# Mutational analysis of a minibinder against arsenate reductase

The target is arsenate reductase.

Target sequence: MSVTIYHNPRCSKSRTTLELLQDKGAELTIVEYLNTPPSALELQNILGMLGMSPRELMRQKEAREAGLDDPALDDEALIAGMVANPIVIERPIVVAGGKARIGRPPEGVLDIL

Starting binder sequence: SIEAELRREFPGLDEKLQMELIEAFVEETNVDLKYVVEMLEKTHPEYAEKARRLYEEYVRARRLQ

In silico complex, binder last:
Amino acid sequence: MSVTIYHNPRCSKSRTTLELLQDKGAELTIVEYLNTPPSALELQNILGMLGMSPRELMRQKEAREAGLDDPALDDEALIAGMVANPIVIERPIVVAGGKARIGRPPEGVLDIL
Amino acid sequence: SIEAELRREFPGLDEKLQMELIEAFVEETNVDLKYVVEMLEKTHPEYAEKARRLYEEYVRARRLQ
């Protein structure tokens, strides 16, 4: 099964999640999304699979620092903001088999394999 | 400190769950807080609404700066 992880190597939960996936022998695609931000369409698809709004996906502290906590911003503006400031995206995101899970806690991603 | 305050407000948690709670506040991570509340509902249900309320207040206070 092909598995994609949107990975931040500086985040301990992201590293632990990657290790769990490697231990399961998953066929991994590792996306370092801070270097290669997801497109707006890619984020829309991920949000749909997660069942989350853009505000729910954002890290609150980082969103505030980037000016993305403004309640007047609509979903399109928030998604564009995540593309431009990928640090605000909660991590890691694991996608497998048309499903997605945030690895917080890391072991929760095993539910979609 | 928020760590000291949370330890006073939520006595009796095992250290792993306590650290998850503290980290959720420090990092302001909604997903982590949701997980901690779910665990509290199972193990310390008297704390679950308190954790949710205090977190919302904590994050809101940061926005008003």

All structures and binding outcomes described here are computed, not measured.

## Trial 1. D32→E/Y35→L/R63→E

The complex between the target and the binder variant D32→E/Y35→L/R63→E is predicted to be far weaker than that of the parent, the best design so far (here the starting sequence). In the parent, binder D32 forms a salt bridge with target R104, Y35 rests against target P105, and R63 lies against target D69. The variant cannot be placed reliably on the target, so its contacts are unknown. Glutamate at 63 may be repelled by target D69, and leucine lacks the broad ring of tyrosine, but the effects cannot be separated. The parent is retained.

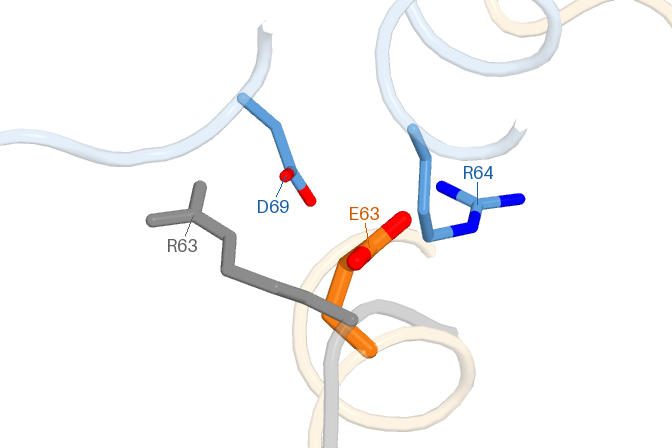
R63→E near target R64 and D69, with the variant overlaid on the parent's pose, the old side chain in gray, the new one in orange and target residues in blue. Only one of the repeated predictions is pictured each time, with dashes for its possible hydrogen bonds; the discussion ignores those that don't recur across predictions.

## Trial 2. E23→L/D32→P/R63→K

The E23→L/D32→P/R63→K variant is expected to bind the target far less tightly than the parent. No dependable binding mode emerges. The mutations remove the carboxylates through which binder E23 and D32 pair with target K13 and R104, respectively, and proline may also distort the binder's third helix. Lysine at 63 preserves the charge and is chemically the mildest change, although it is not tested alone. None of the mutations is kept.

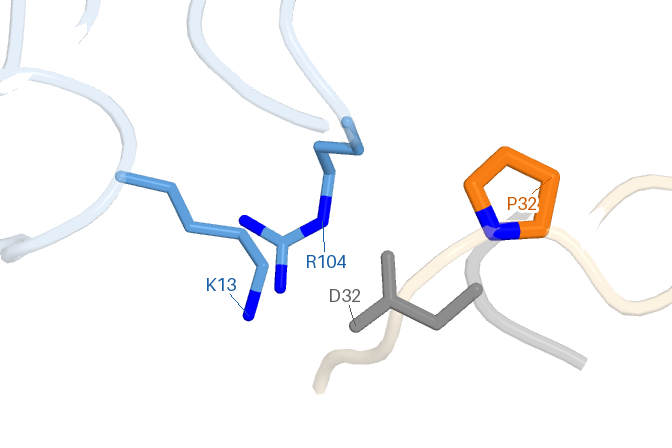
D32→P overlaid on the parent's pose, with target K13 and R104.

## Trial 3. Y35→T/R62→E/R63→K

All told, the Y35→T/R62→E/R63→K variant is predicted to bind much more weakly, and it is discarded. In the parent, binder Y35, R62 and R63 meet target P105, R64 and D69, respectively. Glutamate at 62 might seem a good match for target R64, yet the modelling finds no convincing position for the variant. One possible cause is that the short, branched threonine covers less surface than tyrosine and is less suited to a helix.

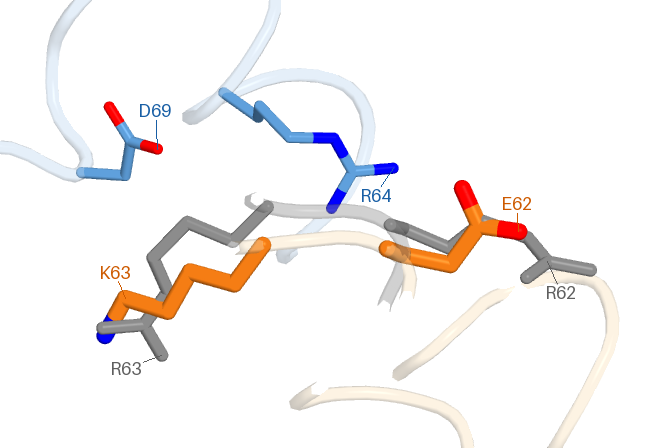
R62→E/R63→K with target R64 and D69.

## Trial 4. V26→P/D32→A/L54→M

The V26→P/D32→A/L54→M variant's modelled grip on the target is far looser than the parent's. Binder V26 originally makes a backbone hydrogen bond to target K61, whereas L54 has no persistent target contact. The variant's placement is too uncertain to interpret. Alanine at 32 cannot sustain the salt bridge to target R104, and proline, which lacks an amide hydrogen, could disrupt the end of the second helix. The parent stands.

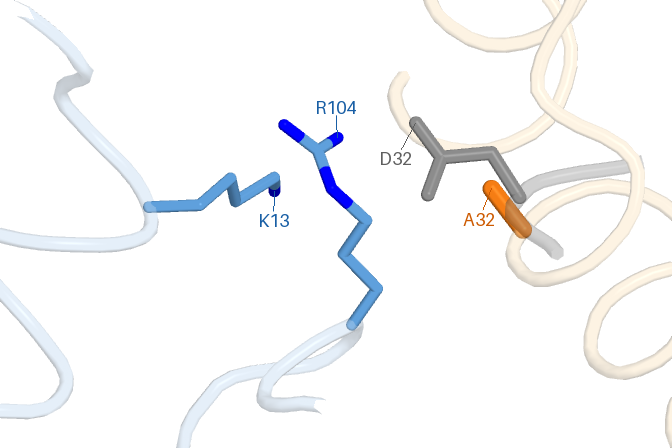
D32→A with target K13 and R104.

## Trial 5. V31→R/D32→A/Y35→F

The complex with the V31→R/D32→A/Y35→F variant is computed to be far weaker than the parent complex. All three positions lie in the binder's third helix, where they contact target I102, R104 and P105, respectively, and no trustworthy pose is found once they change. Adding arginine while removing aspartate plausibly turns attraction to target R104 into repulsion, and loss of the tyrosine hydroxyl may also matter. The mutations are dropped.

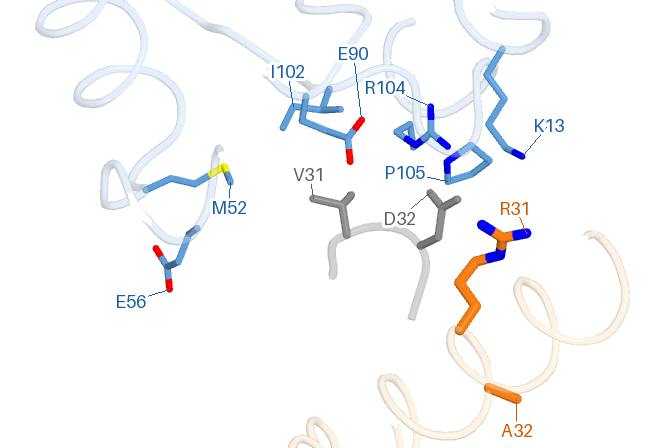
V31→R/D32→A overlaid on the parent's pose, with target residues including E90, I102, R104 and P105.

## Trial 6. V31→F/E41→K/Y55→F

The V31→F/E41→K/Y55→F variant should, by prediction, bind less tightly than the parent, which is retained. Where binder V31 touches target I102, the larger phenylalanine reaches target M52, E90, I102 and R104. Binder position 41 stays off the interface, and position 55 loses a faint contact with target Q60. Elsewhere, binder E27 gains a salt bridge to target R91 and binder R63 a hydrogen bond to target Q60, while binder N30 parts from Q60. The added contacts bring no net benefit, perhaps because the bulky ring keeps the helix from seating well.

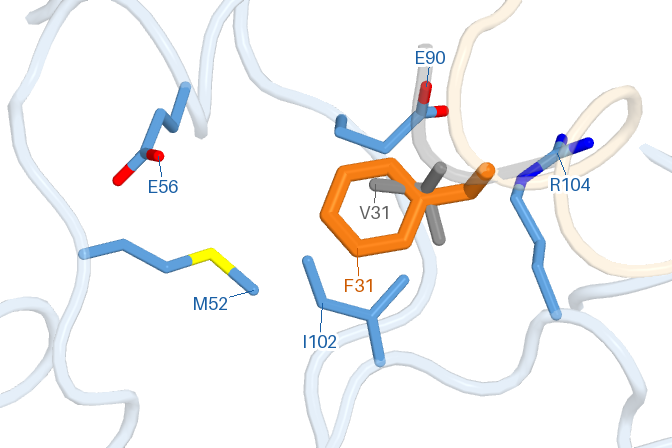
V31→F among target M52, E56, E90, I102 and R104.

## Trial 7. T29→S

Overall, the T29→S variant is predicted to bind the target more strongly. Binder T29, in the loop between the second and third helices, leans on target R104, whereas serine only grazes target E90 and R104. Nearby, binder E27 acquires a salt bridge with target R91. Serine keeps the hydroxyl but lacks the methyl group, which may let the loop settle more comfortably among these charged side chains. T29→S is carried forward in the new parent.

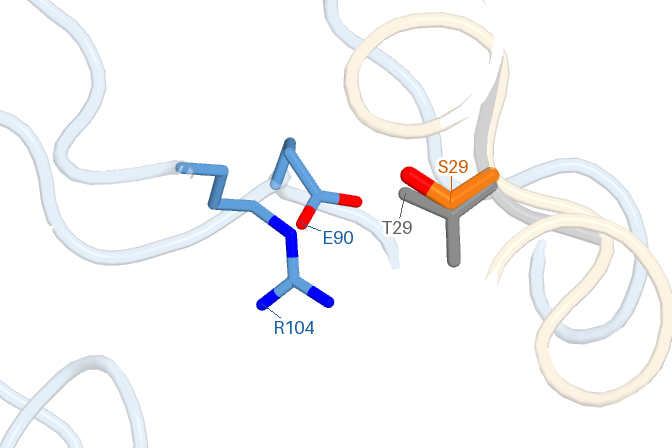
T29→S with target E90 and R104.

## Trial 8. V26→M/N30→E/V31→R

The V26→M/N30→E/V31→R variant's predicted grip is looser than the parent's. Binder R31 trades valine's packing against target E90, I102 and R104 for a salt bridge with E90 and a hydrogen bond to the backbone of target E56. However, binder position 26 loses its backbone hydrogen bond to target K61, position 30 leaves target Q60, and R63 no longer pairs with target D69. Like charges also approach, with binder E27 near target E62 and binder R62 near target K61. These costs appear to outweigh the new bonds, and the parent is unchanged.

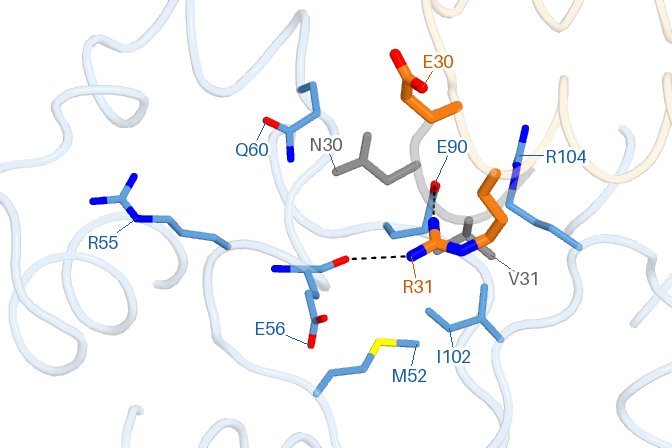
N30→E/V31→R with target residues including E56, Q60, E90, I102 and R104.

## Trial 9. Y35→D

The complex between the target and the Y35→D variant is predicted to be far less stable than the parent's. This mutation alone leaves the binder without a well-defined pose. Tyrosine offers target P105 a flat aromatic face, a favorable partner for a proline ring, while aspartate is short, charged and costly to remove from water. The result suggests that binder position 35 is an important packing site, and Y35 stays.

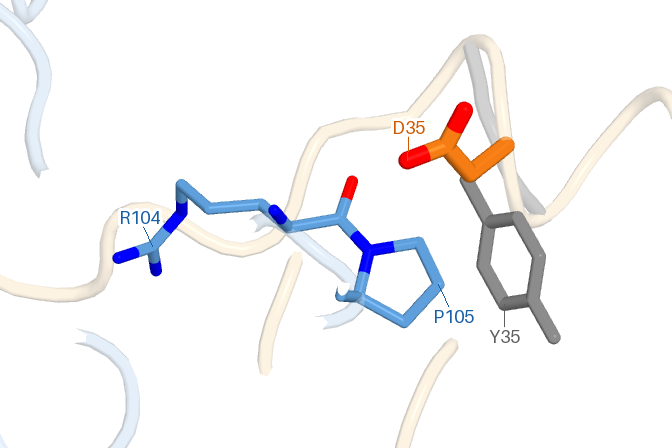
Y35→D overlaid on the parent's pose, with target R104 and P105.

## Trial 10. E28→K

The E28→K variant is expected to bind far less tightly than the parent. Binder E28, a loop residue, lies along target K61 and forms a salt bridge with target R64. Lysine makes only glancing contact with target Q60 and K61. Binder R63 also loses its salt bridge to target D69, and binder R62 moves away from target R64. Placing a positive charge beside target K61 and R64 probably pushes this region apart. The mutation is not adopted.

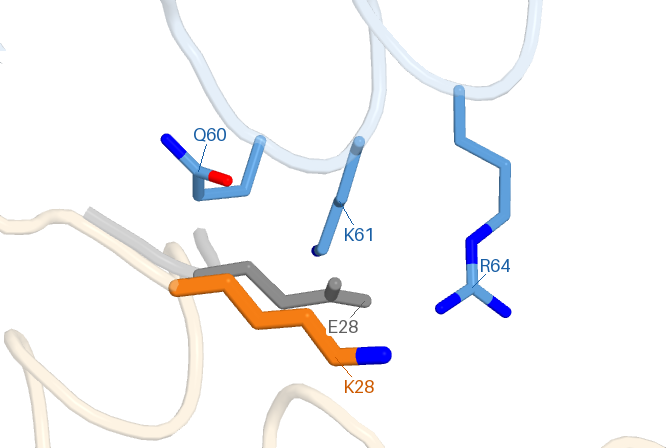
E28→K with target Q60, K61 and R64.

## Trial 11. S29→W/Y35→F/V59→R

Taken as a whole, the S29→W/Y35→F/V59→R variant is computed to bind much more weakly, and it is set aside. In the parent, binder S29 brushes target E90 and R104, Y35 covers target P105, and V59 just reaches target R64. The variant yields no credible arrangement for comparison. Tryptophan may be too large for the loop site, and arginine at 59 may repel target R64, while the contribution of phenylalanine at 35 remains unresolved.

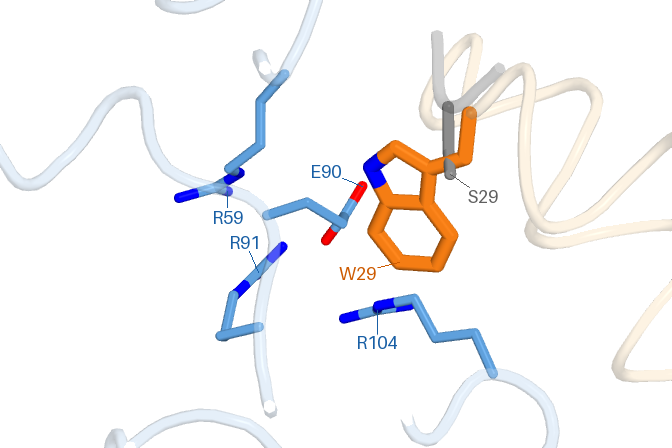
S29→W with target R59, E90, R91 and R104.

## Trial 12. E28→V

The E28→V variant's computed hold on the target is far looser than the parent's. Valine rests against target Q60 but reproduces neither glutamate's packing with target K61 nor its salt bridge with target R64. Because a neutral residue, like lysine before it, carries a large penalty, repulsion alone is unlikely to explain this position's sensitivity. The reach and negative charge of glutamate seem to matter in themselves, and binder E28 is retained.

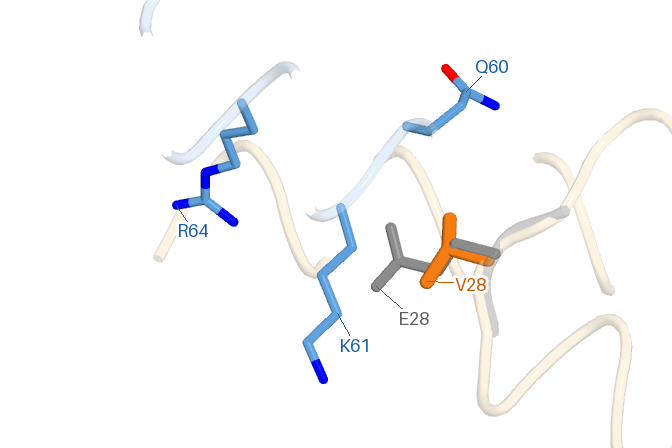
E28→V with target Q60, K61 and R64.

## Trial 13. E23→P/S29→N/R62→V

The complex with the E23→P/S29→N/R62→V variant is predicted to be far weaker than the parent complex. The binder shifts on the target. Its N29 hydrogen-bonds to target E90, its V62 meets target Q60, and its N30 leaves Q60 for a hydrogen bond to the backbone of target E56. Meanwhile, target K13 loses its salt bridges to binder positions 20 and 23, and target R91 its bridge to binder E27. Proline in the second helix could account for such widespread disruption, although it is not isolated here. The parent is kept.

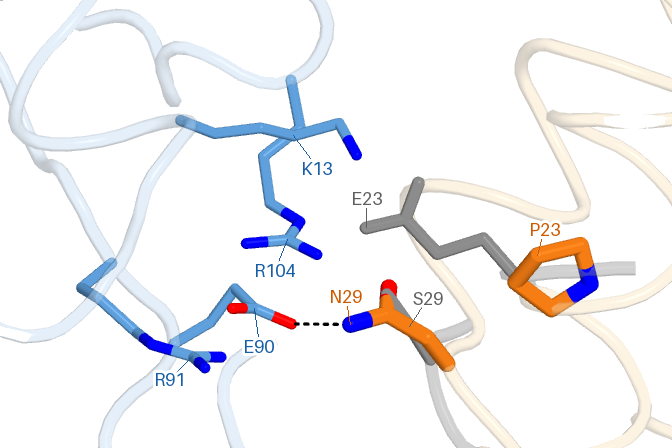
E23→P/S29→N with target K13, E90, R91 and R104.

## Trial 14. V31→A/D32→E/R63→A

The V31→A/D32→E/R63→A variant is expected to bind more tightly than the parent. Binder A31 gives up valine's contacts with target I102 and R104, sits against target M52 and E90, and forms a main-chain hydrogen bond with the backbone of target E56. Binder N30 moves from target Q60 to E56 and bonds to the backbone of target R55, suggesting that the smaller neighbor permits a closer approach.

The longer binder E32 keeps the salt bridge to target R104 and adds packing against it, and binder E20 now meets target P105. Binder A63 forfeits the bridge to target D69 and scarcely reaches target R64, so that bridge appears dispensable here. No single mutation can be credited, particularly as D32→E also appears in trial 1. All three enter the new parent.

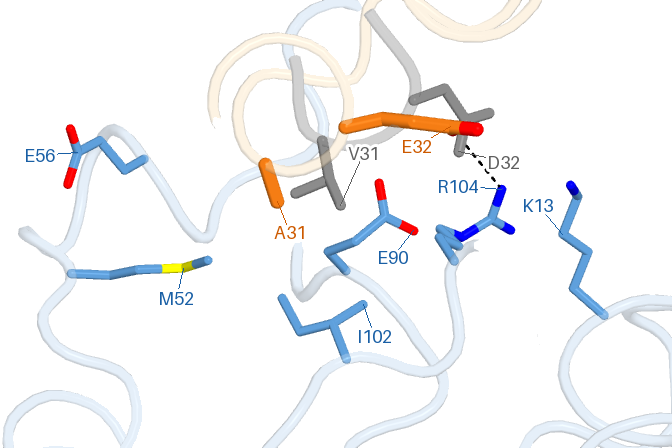
V31→A/D32→E with target residues including M52, E56, E90 and R104.

## Trial 15. M39→R/E41→K/E46→Q

All told, the M39→R/E41→K/E46→Q variant is predicted to bind more strongly and becomes the parent. These positions in the binder's third and fourth helices make no lasting target contact before or after mutation, so direct contacts do not explain the gain. Elsewhere, binder K34 forms a salt bridge with target E56, and binder Y35 moves from target P105 to target M52 and R101. The more positive surface may indirectly adjust how the third helix sits, but the responsible mutation is unknown.

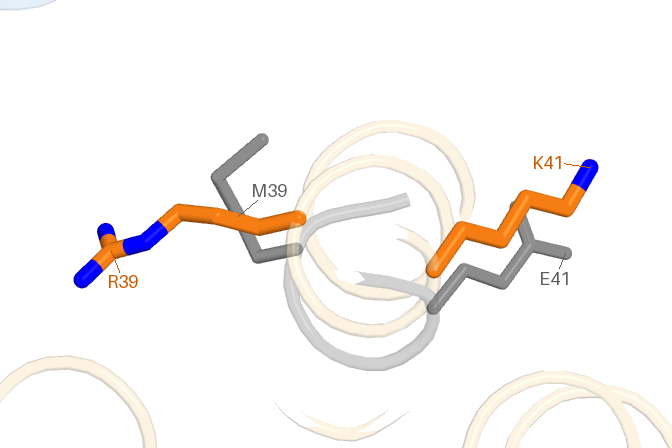
M39→R/E41→K, with no target residue near enough to be drawn.

## Trial 16. A31→E/E32→D/Y55→F

The A31→E/E32→D/Y55→F variant's modelled grip is far looser than the parent's. Binder E31 lies against target I102 and R104, losing alanine's contacts with target M52 and E90 and its backbone bond to target E56. Binder D32 keeps the salt bridge to target R104 but not the packing, and position 55 still only skims target Q60. Binder Y35 regains target P105 as binder E20 leaves it, and the salt bridges from binder K16 to target E107 and from binder E27 to target R104 disappear. This partial reversal of trial 14 supports pairing a small residue at 31 with the longer acid at 32. The parent is retained.

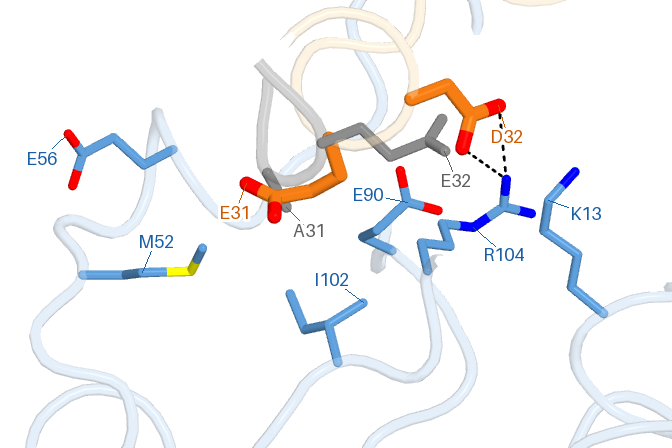
A31→E/E32→D with target residues including M52, E56, E90, I102 and R104.

## Trial 17. D14→S

The complex between the target and the D14→S variant is predicted to be about as tight as the parent's. Binder position 14 lies in a loop, and neither aspartate nor serine makes a consistent target contact, which fits the lack of a clear effect. The mutation is not carried forward.

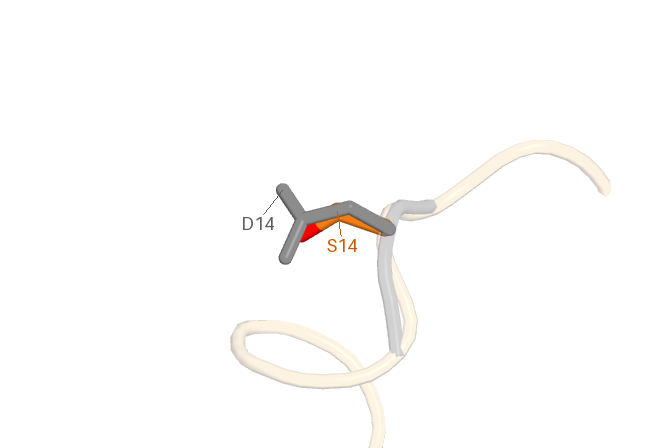
D14→S, with no target residue near enough to be drawn.

## Final design and preferences of the target

The best design overall is the variant from trial 15, which carries T29→S/V31→A/D32→E/M39→R/E41→K/E46→Q/R63→A. It is predicted to bind far better than the starting design, and its interface is modelled with confidence.

Final binder sequence: SIEAELRREFPGLDEKLQMELIEAFVEESNAELKYVVERLKKTHPQYAEKARRLYEEYVRARALQ

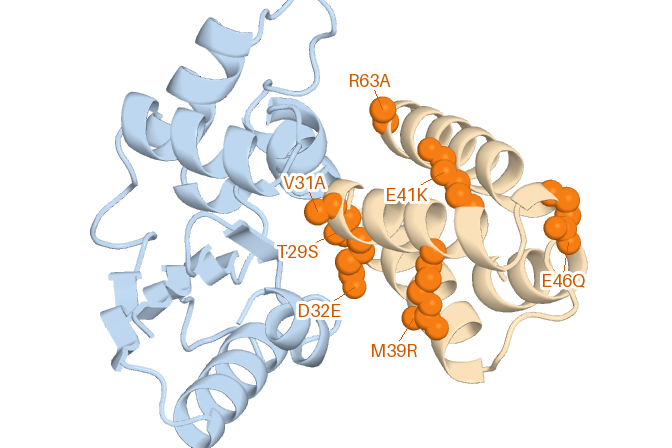
The whole final complex, with the target in pale blue, the binder in pale orange and side chains that differ from the start as orange spheres.

The predictions favor acidic binder side chains facing the target's basic residues. Binder E28, which engages target K61 and R64 and bonds to the backbone of target Q60, has the most direct support from single mutations. Binder E23 pairs with target K13 and R104, and binder E27 and E32 also converge on R104. In the opposite sense, binder K16 and K34 complement target E107 and E56.

Where the loop enters the third helix, the predictions favor compact residues. Binder S29 hydrogen-bonds to target E90, binder N30 to target Q60 and the backbone of target R55 and M58, and binder A31 lies close enough for a backbone bond with target E56. Tyrosine is preferred at binder position 35, where it covers target M52, R101 and I102 and bonds to the I102 backbone. Every variant that replaces it fares far worse, although only aspartate is tested alone.

The predictions argue against removing the acids at binder positions 23, 28 and 32, placing bulky residues at 29 or 31, and introducing proline into the interface helices. Except at position 28, these cautions rest on combined mutations. Extra contacts do not guarantee stronger predicted binding, and this target appears to reward matched charges, close backbone approach and a well-seated tyrosine.